The target is antibiotic biosynthesis monooxygenase from Geodermatophilus.

Target sequence: MSTAILINCFEVAPDQDERFLTLWKQADELLRSRGGYRSTCLHKALGPQARFRYINVAELDAVETWQSIVSSPGFGAIAEQMRQFQPSPGLYAVEISHTVPSTEPA

Starting antibody Fv, numbered sequentially along each chain: VH: QVQLVQSGAEVKKPGSSVKVSCRASGGSLYYYGVSWVRQAPGQGLEWMGGISTYYGVLHYAQKFQGRVTITADASTSTAYMELSSLRSEDTAVYYCARTGTDDDGSYGSYGLPFGYWGQGTLVTVSS VL: AIRMTQSPSSVSASVGDRVTITCRASQSISKYLAWYQQKPGKAPKLLIYSASTLQSGVPSRFSGSGSGTDFTLTISSLQPEDFATYYCQQYDSLTRTFGPGTKVDIK

Co-folded model of the target and the binder:
Amino acid sequence: MSTAILINCFEVAPDQDERFLTLWKQADELLRSRGGYRSTCLHKALGPQARFRYINVAELDAVETWQSIVSSPGFGAIAEQMRQFQPSPGLYAVEISHTVPSTEPA
Amino acid sequence: QVQLVQSGAEVKKPGSSVKVSCRASGGSLYYYGVSWVRQAPGQGLEWMGGISTYYGVLHYAQKFQGRVTITADASTSTAYMELSSLRSEDTAVYYCARTGTDDDGSYGSYGLPFGYWGQGTLVTVSS
Amino acid sequence: AIRMTQSPSSVSASVGDRVTITCRASQSISKYLAWYQQKPGKAPKLLIYSASTLQSGVPSRFSGSGSGTDFTLTISSLQPEDFATYYCQQYDSLTRTFGPGTKVDIK
């Protein structure tokens, strides 16, 4: 199995936050119910300059985990409702990684 | 209304390859599942594999793993299936099928049944 | 892959007869089963999905039932245009699989 990073970017108007988060939570529940789901973090933009108001970053056990999720019949209904937020899902592998040790107060 | 139009019939020699095309008109394939299903003369339906470009799905039936290649071109709304190392038992009608149910093309999912089918492409493998 | 079986392999029937076709999966597929009709020289046509939901334009004499591993397709009053081969197909898994087909012939 090869670990996969799912990154999904959403265009959401500020008055649509509650509707978006409701739908996102339904999608998240489906993801967790399938197994092979290690973590997910939904990020909200800190300022109005960001193109995507929400970006989800999830770590999956394998590419096959994602394929199983999106191939499920229940996923299609949620995906259709999410289309209004123009999701851009993609699978990634880590290409370069660095961890910078913290420097105590400079 | 989505219609799937496949390339024409082909006669092939054993050991060669065939590439069948499936073009959508009246809609796109990008958001949908597209599968290839074959039917040998007098036989049942056999799923070969499927693709969903938007969702990053590409999966082959174990029987065809290593011989089949499925691709899609969003700019031309066309899916392709290539089968290599042909043998006489590969003689069949090859269908493309797109996912969907009651609606003619608003909803993308690989996880739906096959609501839309191409007309089929006869591939005959003989010496 | 999930294996699908159908029974009977063929049936001879008359116009007006009630025809029942069964489909069985090698493991639970919940309700994620479709039925297709195929006439000679034609592509399959989706009749029923989610075990019991009729596709738009399918006559009400067709009905489906079942969940888990055992499913049925019923034609309540066979019409001349219903003589065809019927396939079940599971779509619960990434690998789709079809049943072997049931041919419905005129008696």

All structures and outcomes here are computational predictions, assessed at the binding interface rather than measured.

## Variant 1

What happens with heavy G111F + light Y32I + light R96Y?

Result: The variant is predicted to bind worse and is set aside. In the parent sequence, light Y32 rests on target P73, while heavy G111 skims target V70 to P73 and light R96 grazes target S71. Phenylalanine may crowd that stretch, but the variant has no reliable modelled position, so the cause stays open.

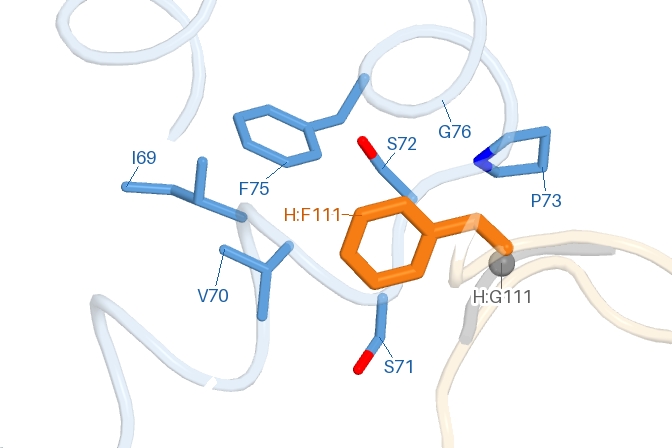
Heavy G111F overlaid on the parent pose near target V70 to P73, with the old side chain gray, the new one orange and target residues blue. Only one of the repeated predictions is pictured each time, with dashes for its possible hydrogen bonds; the text counts only contacts that most of the models share.

## Variant 2

What does light S30D do in CDR-L1?

Result: It is predicted to be tolerated, with essentially no change, and the parent sequence stays. Neither serine nor aspartate makes a lasting contact with the target, which probably explains why the added charge matters so little.

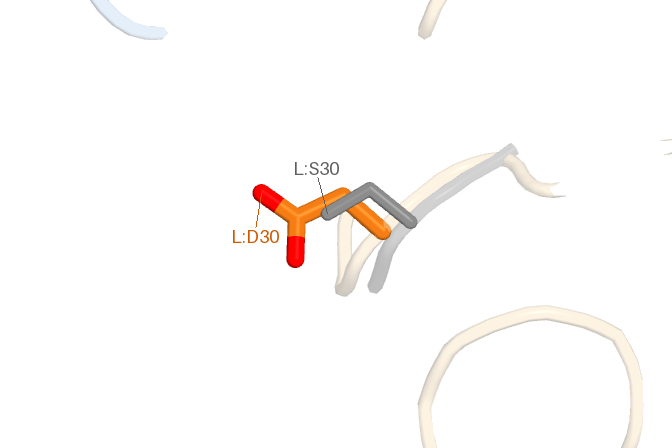
Light S30D, with no target residue close enough to draw.

## Variant 3

How does heavy Y55N + light L94F fare?

Result: The modelled interaction gets weaker, and neither mutation is kept. Heavy Y55 in CDR-H2 lies against target V70 and F75 and hydrogen bonds through its backbone to target W66, while light L94 touches target Q67. The new contacts are uncertain. A small, polar asparagine plausibly covers the hydrophobic patch poorly, though the light mutation may also contribute.

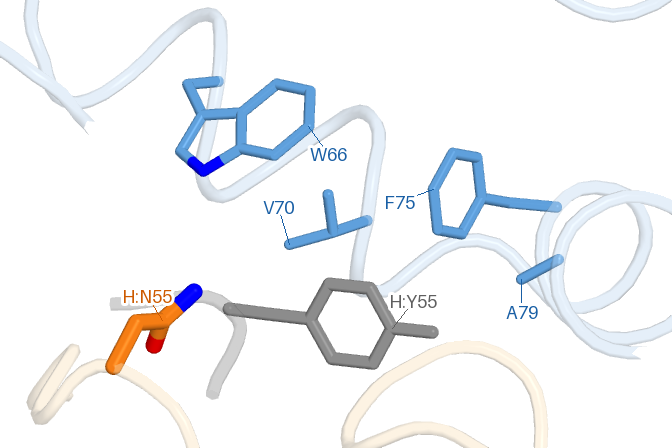
Heavy Y55N overlaid on the parent pose beside target W66, V70, F75 and A79.

## Variant 4

What follows from heavy S106N + light Y32L + light Y91V?

Result: The combination is predicted to diminish binding and is dropped. Both light tyrosines lean on target P73, whereas heavy S106 only brushes target E80 and R83. Aromatic rings stack well against proline, so losing them may be costly, but no dependable pose emerges to confirm this.

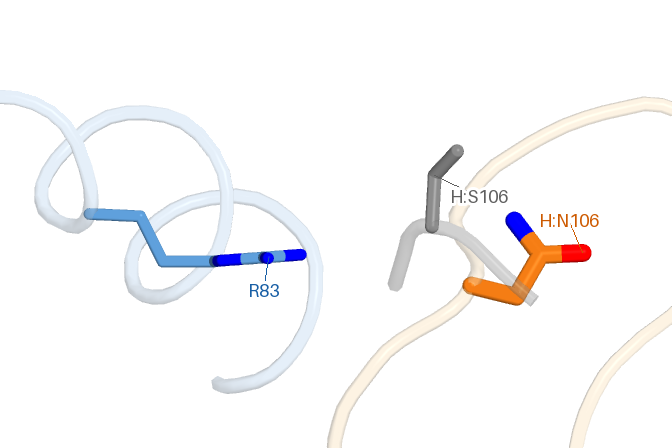
Heavy S106N overlaid on the parent pose near target R83.

## Variant 5

What is the effect of light Y91N alone, in CDR-L3?

Result: It is predicted to be damaging, so tyrosine stays. The parent ring contacts target P73, and with asparagine the antibody cannot be placed confidently. This single mutation suggests that a short amide is a poor substitute for a broad ring beside the proline.

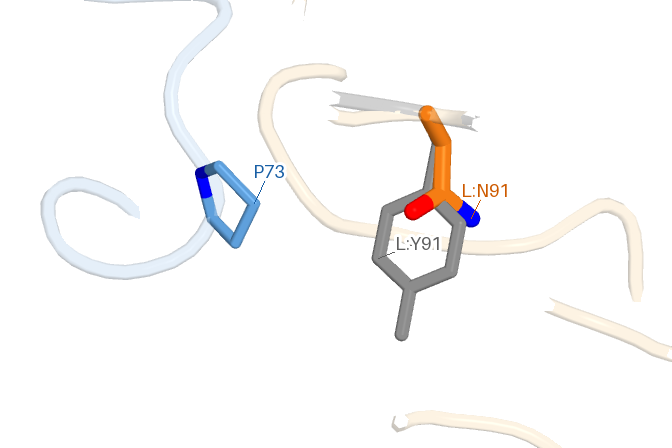
Light Y91N overlaid on the parent pose beside target P73.

## Variant 6

How does binding respond to light S93T, also in CDR-L3?

Result: The modelled interaction stays about the same, and the mutation is not adopted. Threonine adds a methyl group, but neither residue steadily touches the target. Belonging to a binding loop does not necessarily put a side chain in the interface.

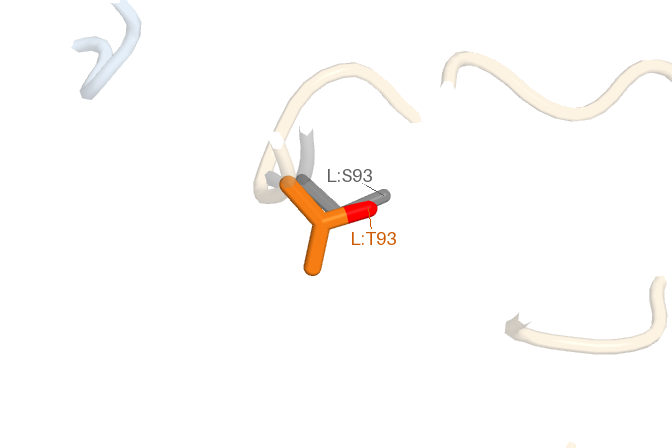
Light S93T, with no target residue near enough to show.

## Variant 7

What comes of light Y32L + Y91S + L94M?

Result: This variant is predicted to bind more weakly, leaving the parent sequence in place. It replaces the rings against target P73 and the leucine against target Q67. Its own contacts are unresolved, and although the outcome fits a preference for aromatics near the proline, no single mutation can be blamed.

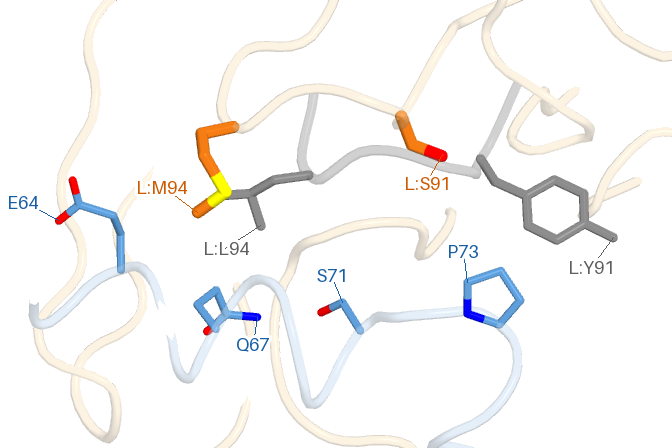
Light L94M and Y91S with target E64, Q67, S71 and P73.

## Variant 8

What does heavy Y54M + G56F do in CDR-H2?

Result: The pair is predicted to boost binding and joins the parent sequence. Heavy G56 offers only a backbone hydrogen bond to target Q67. Phenylalanine keeps that bond and adds packing against target W66, P89, G90 and L91. Heavy M54 gives up the tyrosine's hydrogen bond to the target P87 backbone but lies against both P87 and P89.

Nearby, heavy Y55 trades its hydrogen bond to target W66 for packing. Heavy G111 gains a backbone hydrogen bond with target S71, and light L94 shifts from target Q67 to S68. Covering more hydrophobic surface is a likely source of the gain, although the two mutations are not tested separately.

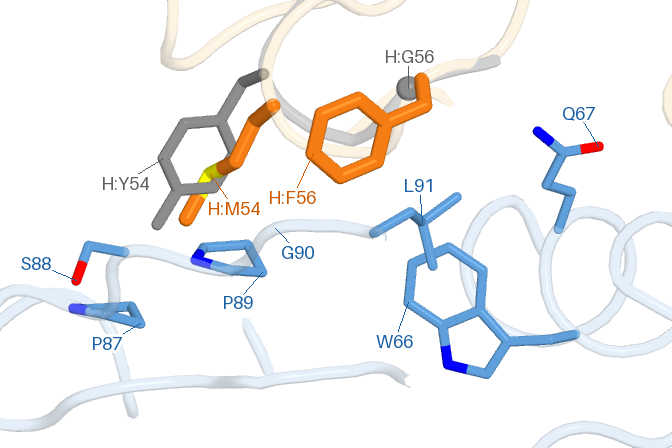
Heavy G56F and Y54M beside target W66, Q67 and P87 to L91.

## Variant 9

How does heavy F56I + light Y32T compare with the new parent sequence?

Result: It is predicted to bind far worse and is discarded. The mutations remove the heavy ring lying on target W66 and P89 to L91, along with the light ring on target P73. Smaller, branched side chains may cover these surfaces poorly, but the variant yields no trustworthy pose.

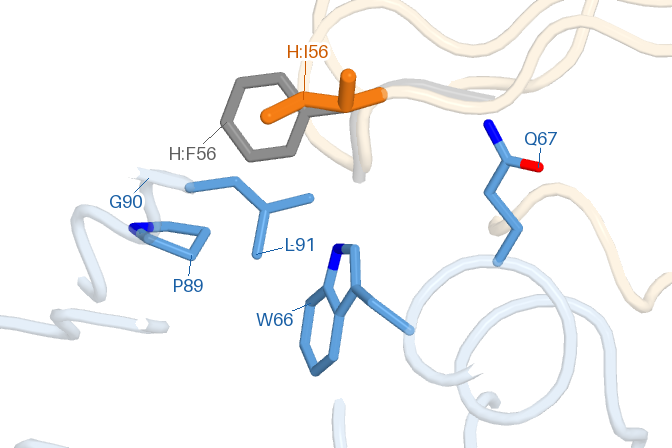
Heavy F56I with target W66, Q67, P89, G90 and L91.

## Variant 10

What happens with heavy S52L + G111S + L112K?

Result: The modelled interaction gets stronger, and all three mutations are carried forward. In CDR-H3, heavy L112 merely rests against target E80, whereas lysine forms a salt bridge with it. Heavy S111 hydrogen bonds to the target S71 backbone, as glycine does, and also contacts target P73. Heavy position 52 has no steady contact before or after.

Elsewhere, heavy Y55 reaches target P89 and heavy S109 reaches target E80. Packing is lost between heavy V57 and target Q67, heavy Y107 and target E80, and light Y91 and target P73. Charge pairing and a snugger fit at the proline could both help, but their shares are unknown.

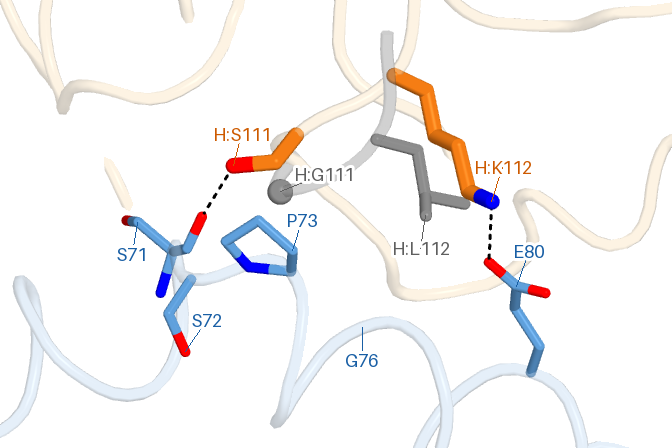
Heavy G111S and L112K near target S71, P73, G76 and E80.

## Variant 11

What is the outcome of heavy S109D + light L94F?

Result: The pair is predicted to diminish binding and is not kept. Heavy S109 touches target G76 and E80, but aspartate retains only G76. The salt bridge from heavy K112 to target E80 disappears, as does the hydrogen bond from heavy S111 to target S71. Light position 94 contacts target S68 either way. Repulsion between aspartate and target E80 is plausible, though the light mutation may matter too.

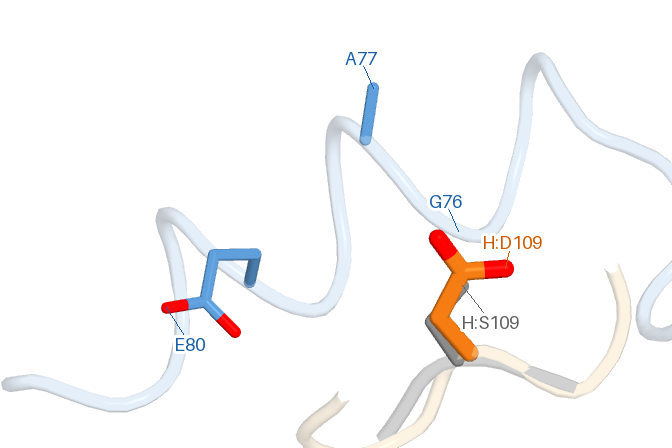
Heavy S109D beside target G76, A77 and E80.

## Variant 12

What does heavy F56L do on its own?

Result: The variant is predicted to bind much more weakly, so phenylalanine remains. In the current parent sequence, the ring spans target L6, P89, G90 and L91. Leucine keeps the backbone hydrogen bond to target Q67 but packs only against L91. Hydrophobicity alone seems insufficient here, and the ring's breadth probably matters.

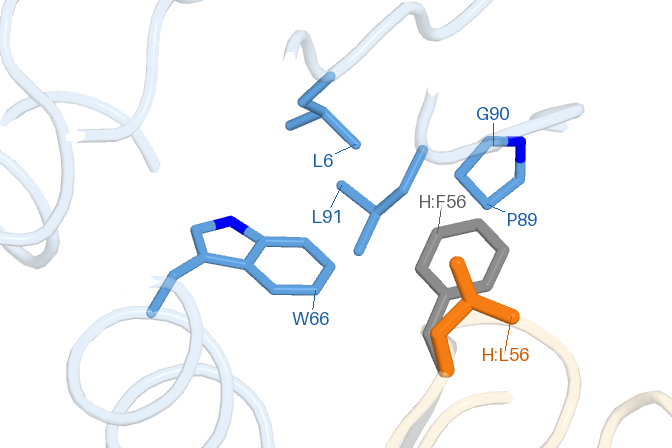
Heavy F56L among target L6, W66, P89, G90 and L91.

## Variant 13

How does heavy G108T + light D92S + light L94Y fare?

Result: It is predicted to be severely damaging and is set aside. In the parent sequence, heavy G108 grazes target F75 and A79, light D92 grazes target P73, and light L94 sits against target S68. Threonine might restrict a CDR-H3 shape that glycine permits, but without a reliable variant pose the contacts cannot explain the loss.

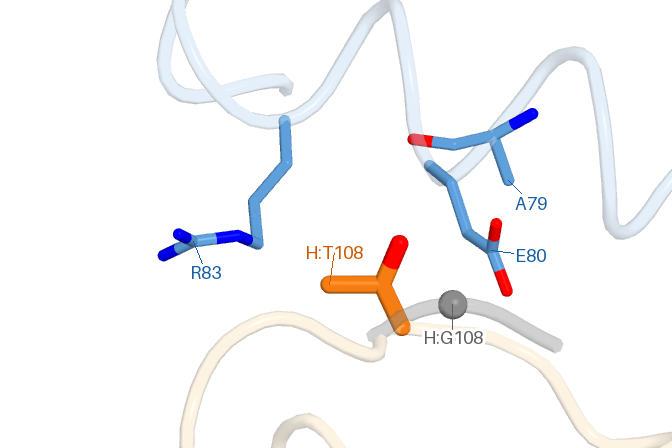
Heavy G108T near target A79, E80 and R83.

## Variant 14

What happens when heavy S109D comes alone?

Result: The modelled interaction gets weaker, and serine is retained. Aspartate again keeps contact with target G76 and loses target E80. This mutation is therefore unfavorable in the predictions even without light L94F, probably because it brings negative charges together.

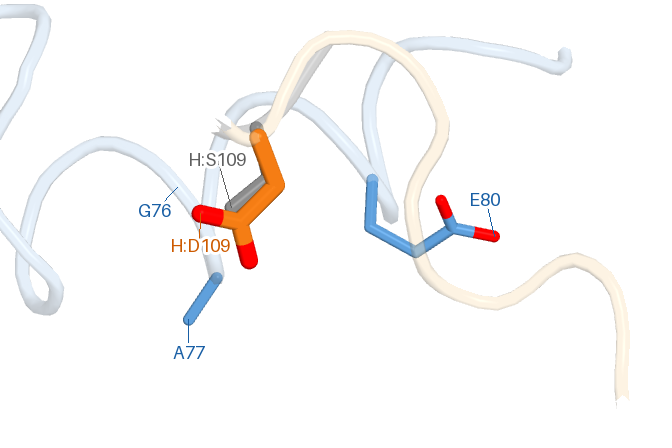
Heavy S109D with target G76, A77 and E80.

## Variant 15

What is the effect of heavy Y55W in CDR-H2?

Result: It is predicted to be advantageous and enters the parent sequence. Tryptophan preserves the tyrosine's contacts with target V70, F75 and P89, extends to A79, and regains a backbone hydrogen bond to target W66. Heavy S109 also gains hydrogen bonds to target E80 and the G76 backbone, while light L94 regains target Q67. The larger ring appears to fill the hydrophobic patch more fully and may help neighboring loops settle.

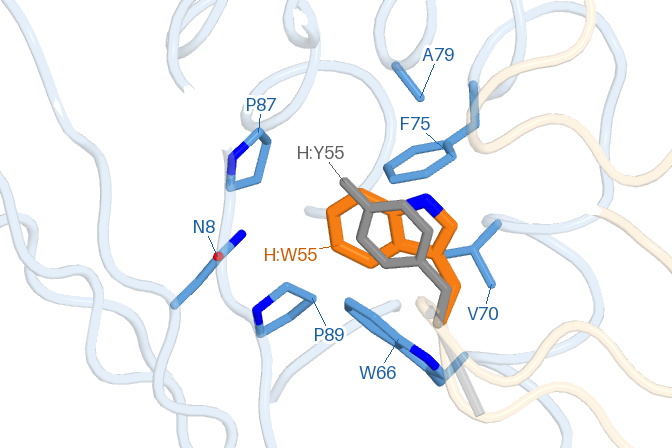
Heavy Y55W among target W66, V70, F75, A79 and P89.

## Variant 16

How does binding respond to heavy Y107N in CDR-H3?

Result: The variant is predicted to bind far worse, so tyrosine stays. Both residues contact target R83, which heavy Y31 now touches too. However, heavy F56 loses target W66, heavy S109 loses its hydrogen bond to target G76, and the backbone bond to target Q67 passes from heavy L58 to F56. The ring may support the wider arrangement, since the local contact alone does not explain so large a loss.

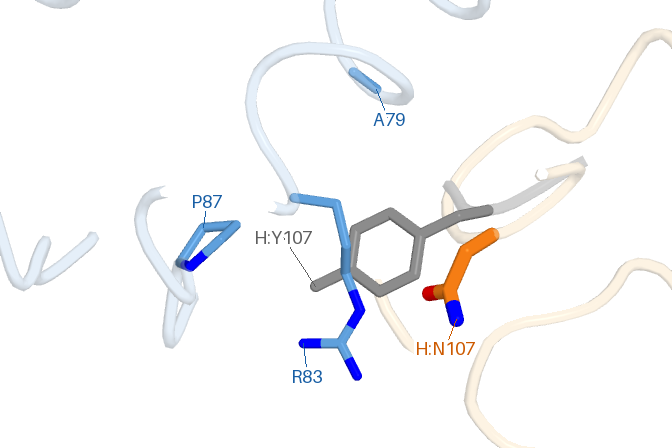
Heavy Y107N beside target A79, R83 and P87.

## Variant 17

What follows from heavy Y110I + light L94Q?

Result: The modelled interaction gets much weaker, and both mutations are dropped. Heavy I110 still touches target S71. Light Q94 exchanges packing on target Q67 and S71 for packing and a hydrogen bond at S68, while heavy H59 picks up Q67 and S71.

Meanwhile, heavy W55 loses target A79, heavy F56 loses target W66, and the bond to target Q67 again moves from heavy L58 to F56. The new polar contacts apparently fail to offset poorer aromatic packing, though either mutation could be responsible.

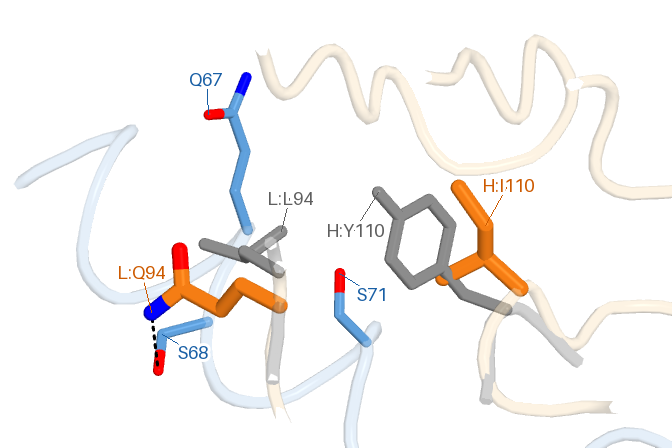
Light L94Q and heavy Y110I near target Q67, S68 and S71.

## Variant 18

What does heavy Y107F + S109R do?

Result: The pair is predicted to diminish binding sharply and is not adopted. Heavy F107 keeps the contact with target R83. Heavy R109 lies along target G76, A77 and E80 and forms a salt bridge with E80, but the serine's hydrogen bonds and the heavy K112 salt bridge vanish. Light L94 also leaves target Q67, whose hydrogen bond shifts from heavy L58 to F56. Arginine may simply displace lysine as the glutamate's partner, although the missing tyrosine hydroxyl could matter as well.

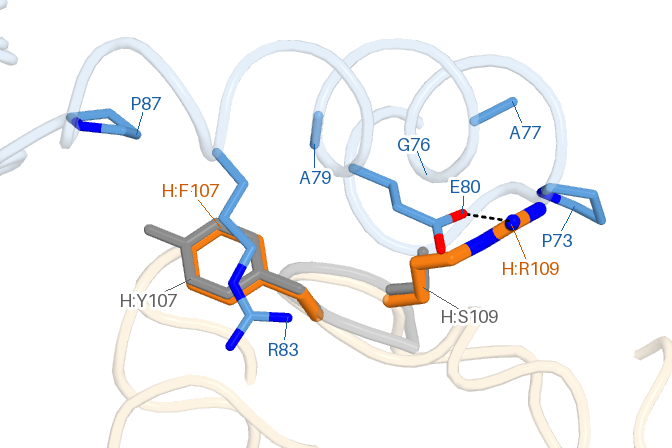
Heavy S109R and Y107F with target G76, A77, E80 and R83.

## The resulting design

The best design is variant 15, which carries heavy S52L + Y54M + Y55W + G56F + G111S + L112K and an unchanged light chain. It is predicted to bind far more tightly than the starting antibody, with a confidently modelled interface.

Final sequence: VH: QVQLVQSGAEVKKPGSSVKVSCRASGGSLYYYGVSWVRQAPGQGLEWMGGILTMWFVLHYAQKFQGRVTITADASTSTAYMELSSLRSEDTAVYYCARTGTDDDGSYGSYSKPFGYWGQGTLVTVSS VL: AIRMTQSPSSVSASVGDRVTITCRASQSISKYLAWYQQKPGKAPKLLIYSASTLQSGVPSRFSGSGSGTDFTLTISSLQPEDFATYYCQQYDSLTRTFGPGTKVDIK

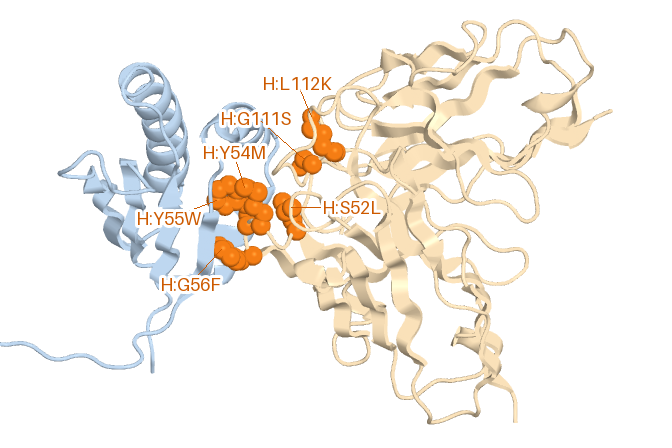
The whole final complex, with the target pale blue, the binder pale orange and side chains that differ from the start as orange spheres.

## What this target wants

The predictions favor large aromatics in CDR-H2. Heavy W55 covers target V70, F75, A79 and P89, and heavy F56 covers target L6, W66 and the strand from P89 to L91. Beside them, heavy M54 rests on target P87 and P89, and the heavy L58 backbone hydrogen bonds to target Q67.

In CDR-H3, the favored arrangement pairs small polar residues with a positive charge. Heavy S109 hydrogen bonds to target G76 and E80, heavy S111 fits against target P73, and heavy K112 forms a salt bridge with target E80. Tyrosines complete the surface, with heavy Y107 on target R83, heavy Y110 on target S71 and light Y32 on target P73, while light L94 meets target Q67 and S71. Of these four, only heavy Y107 is tested alone.

The predictions argue against leucine at heavy 56, aspartate at heavy 109, and asparagine in place of heavy Y107 or light Y91. They show little to gain from the mutations tried at light 30 and 93, away from the target. They also disfavor variants that gain a hydrogen bond or salt bridge while disrupting the aromatic packing or the existing network around target E80.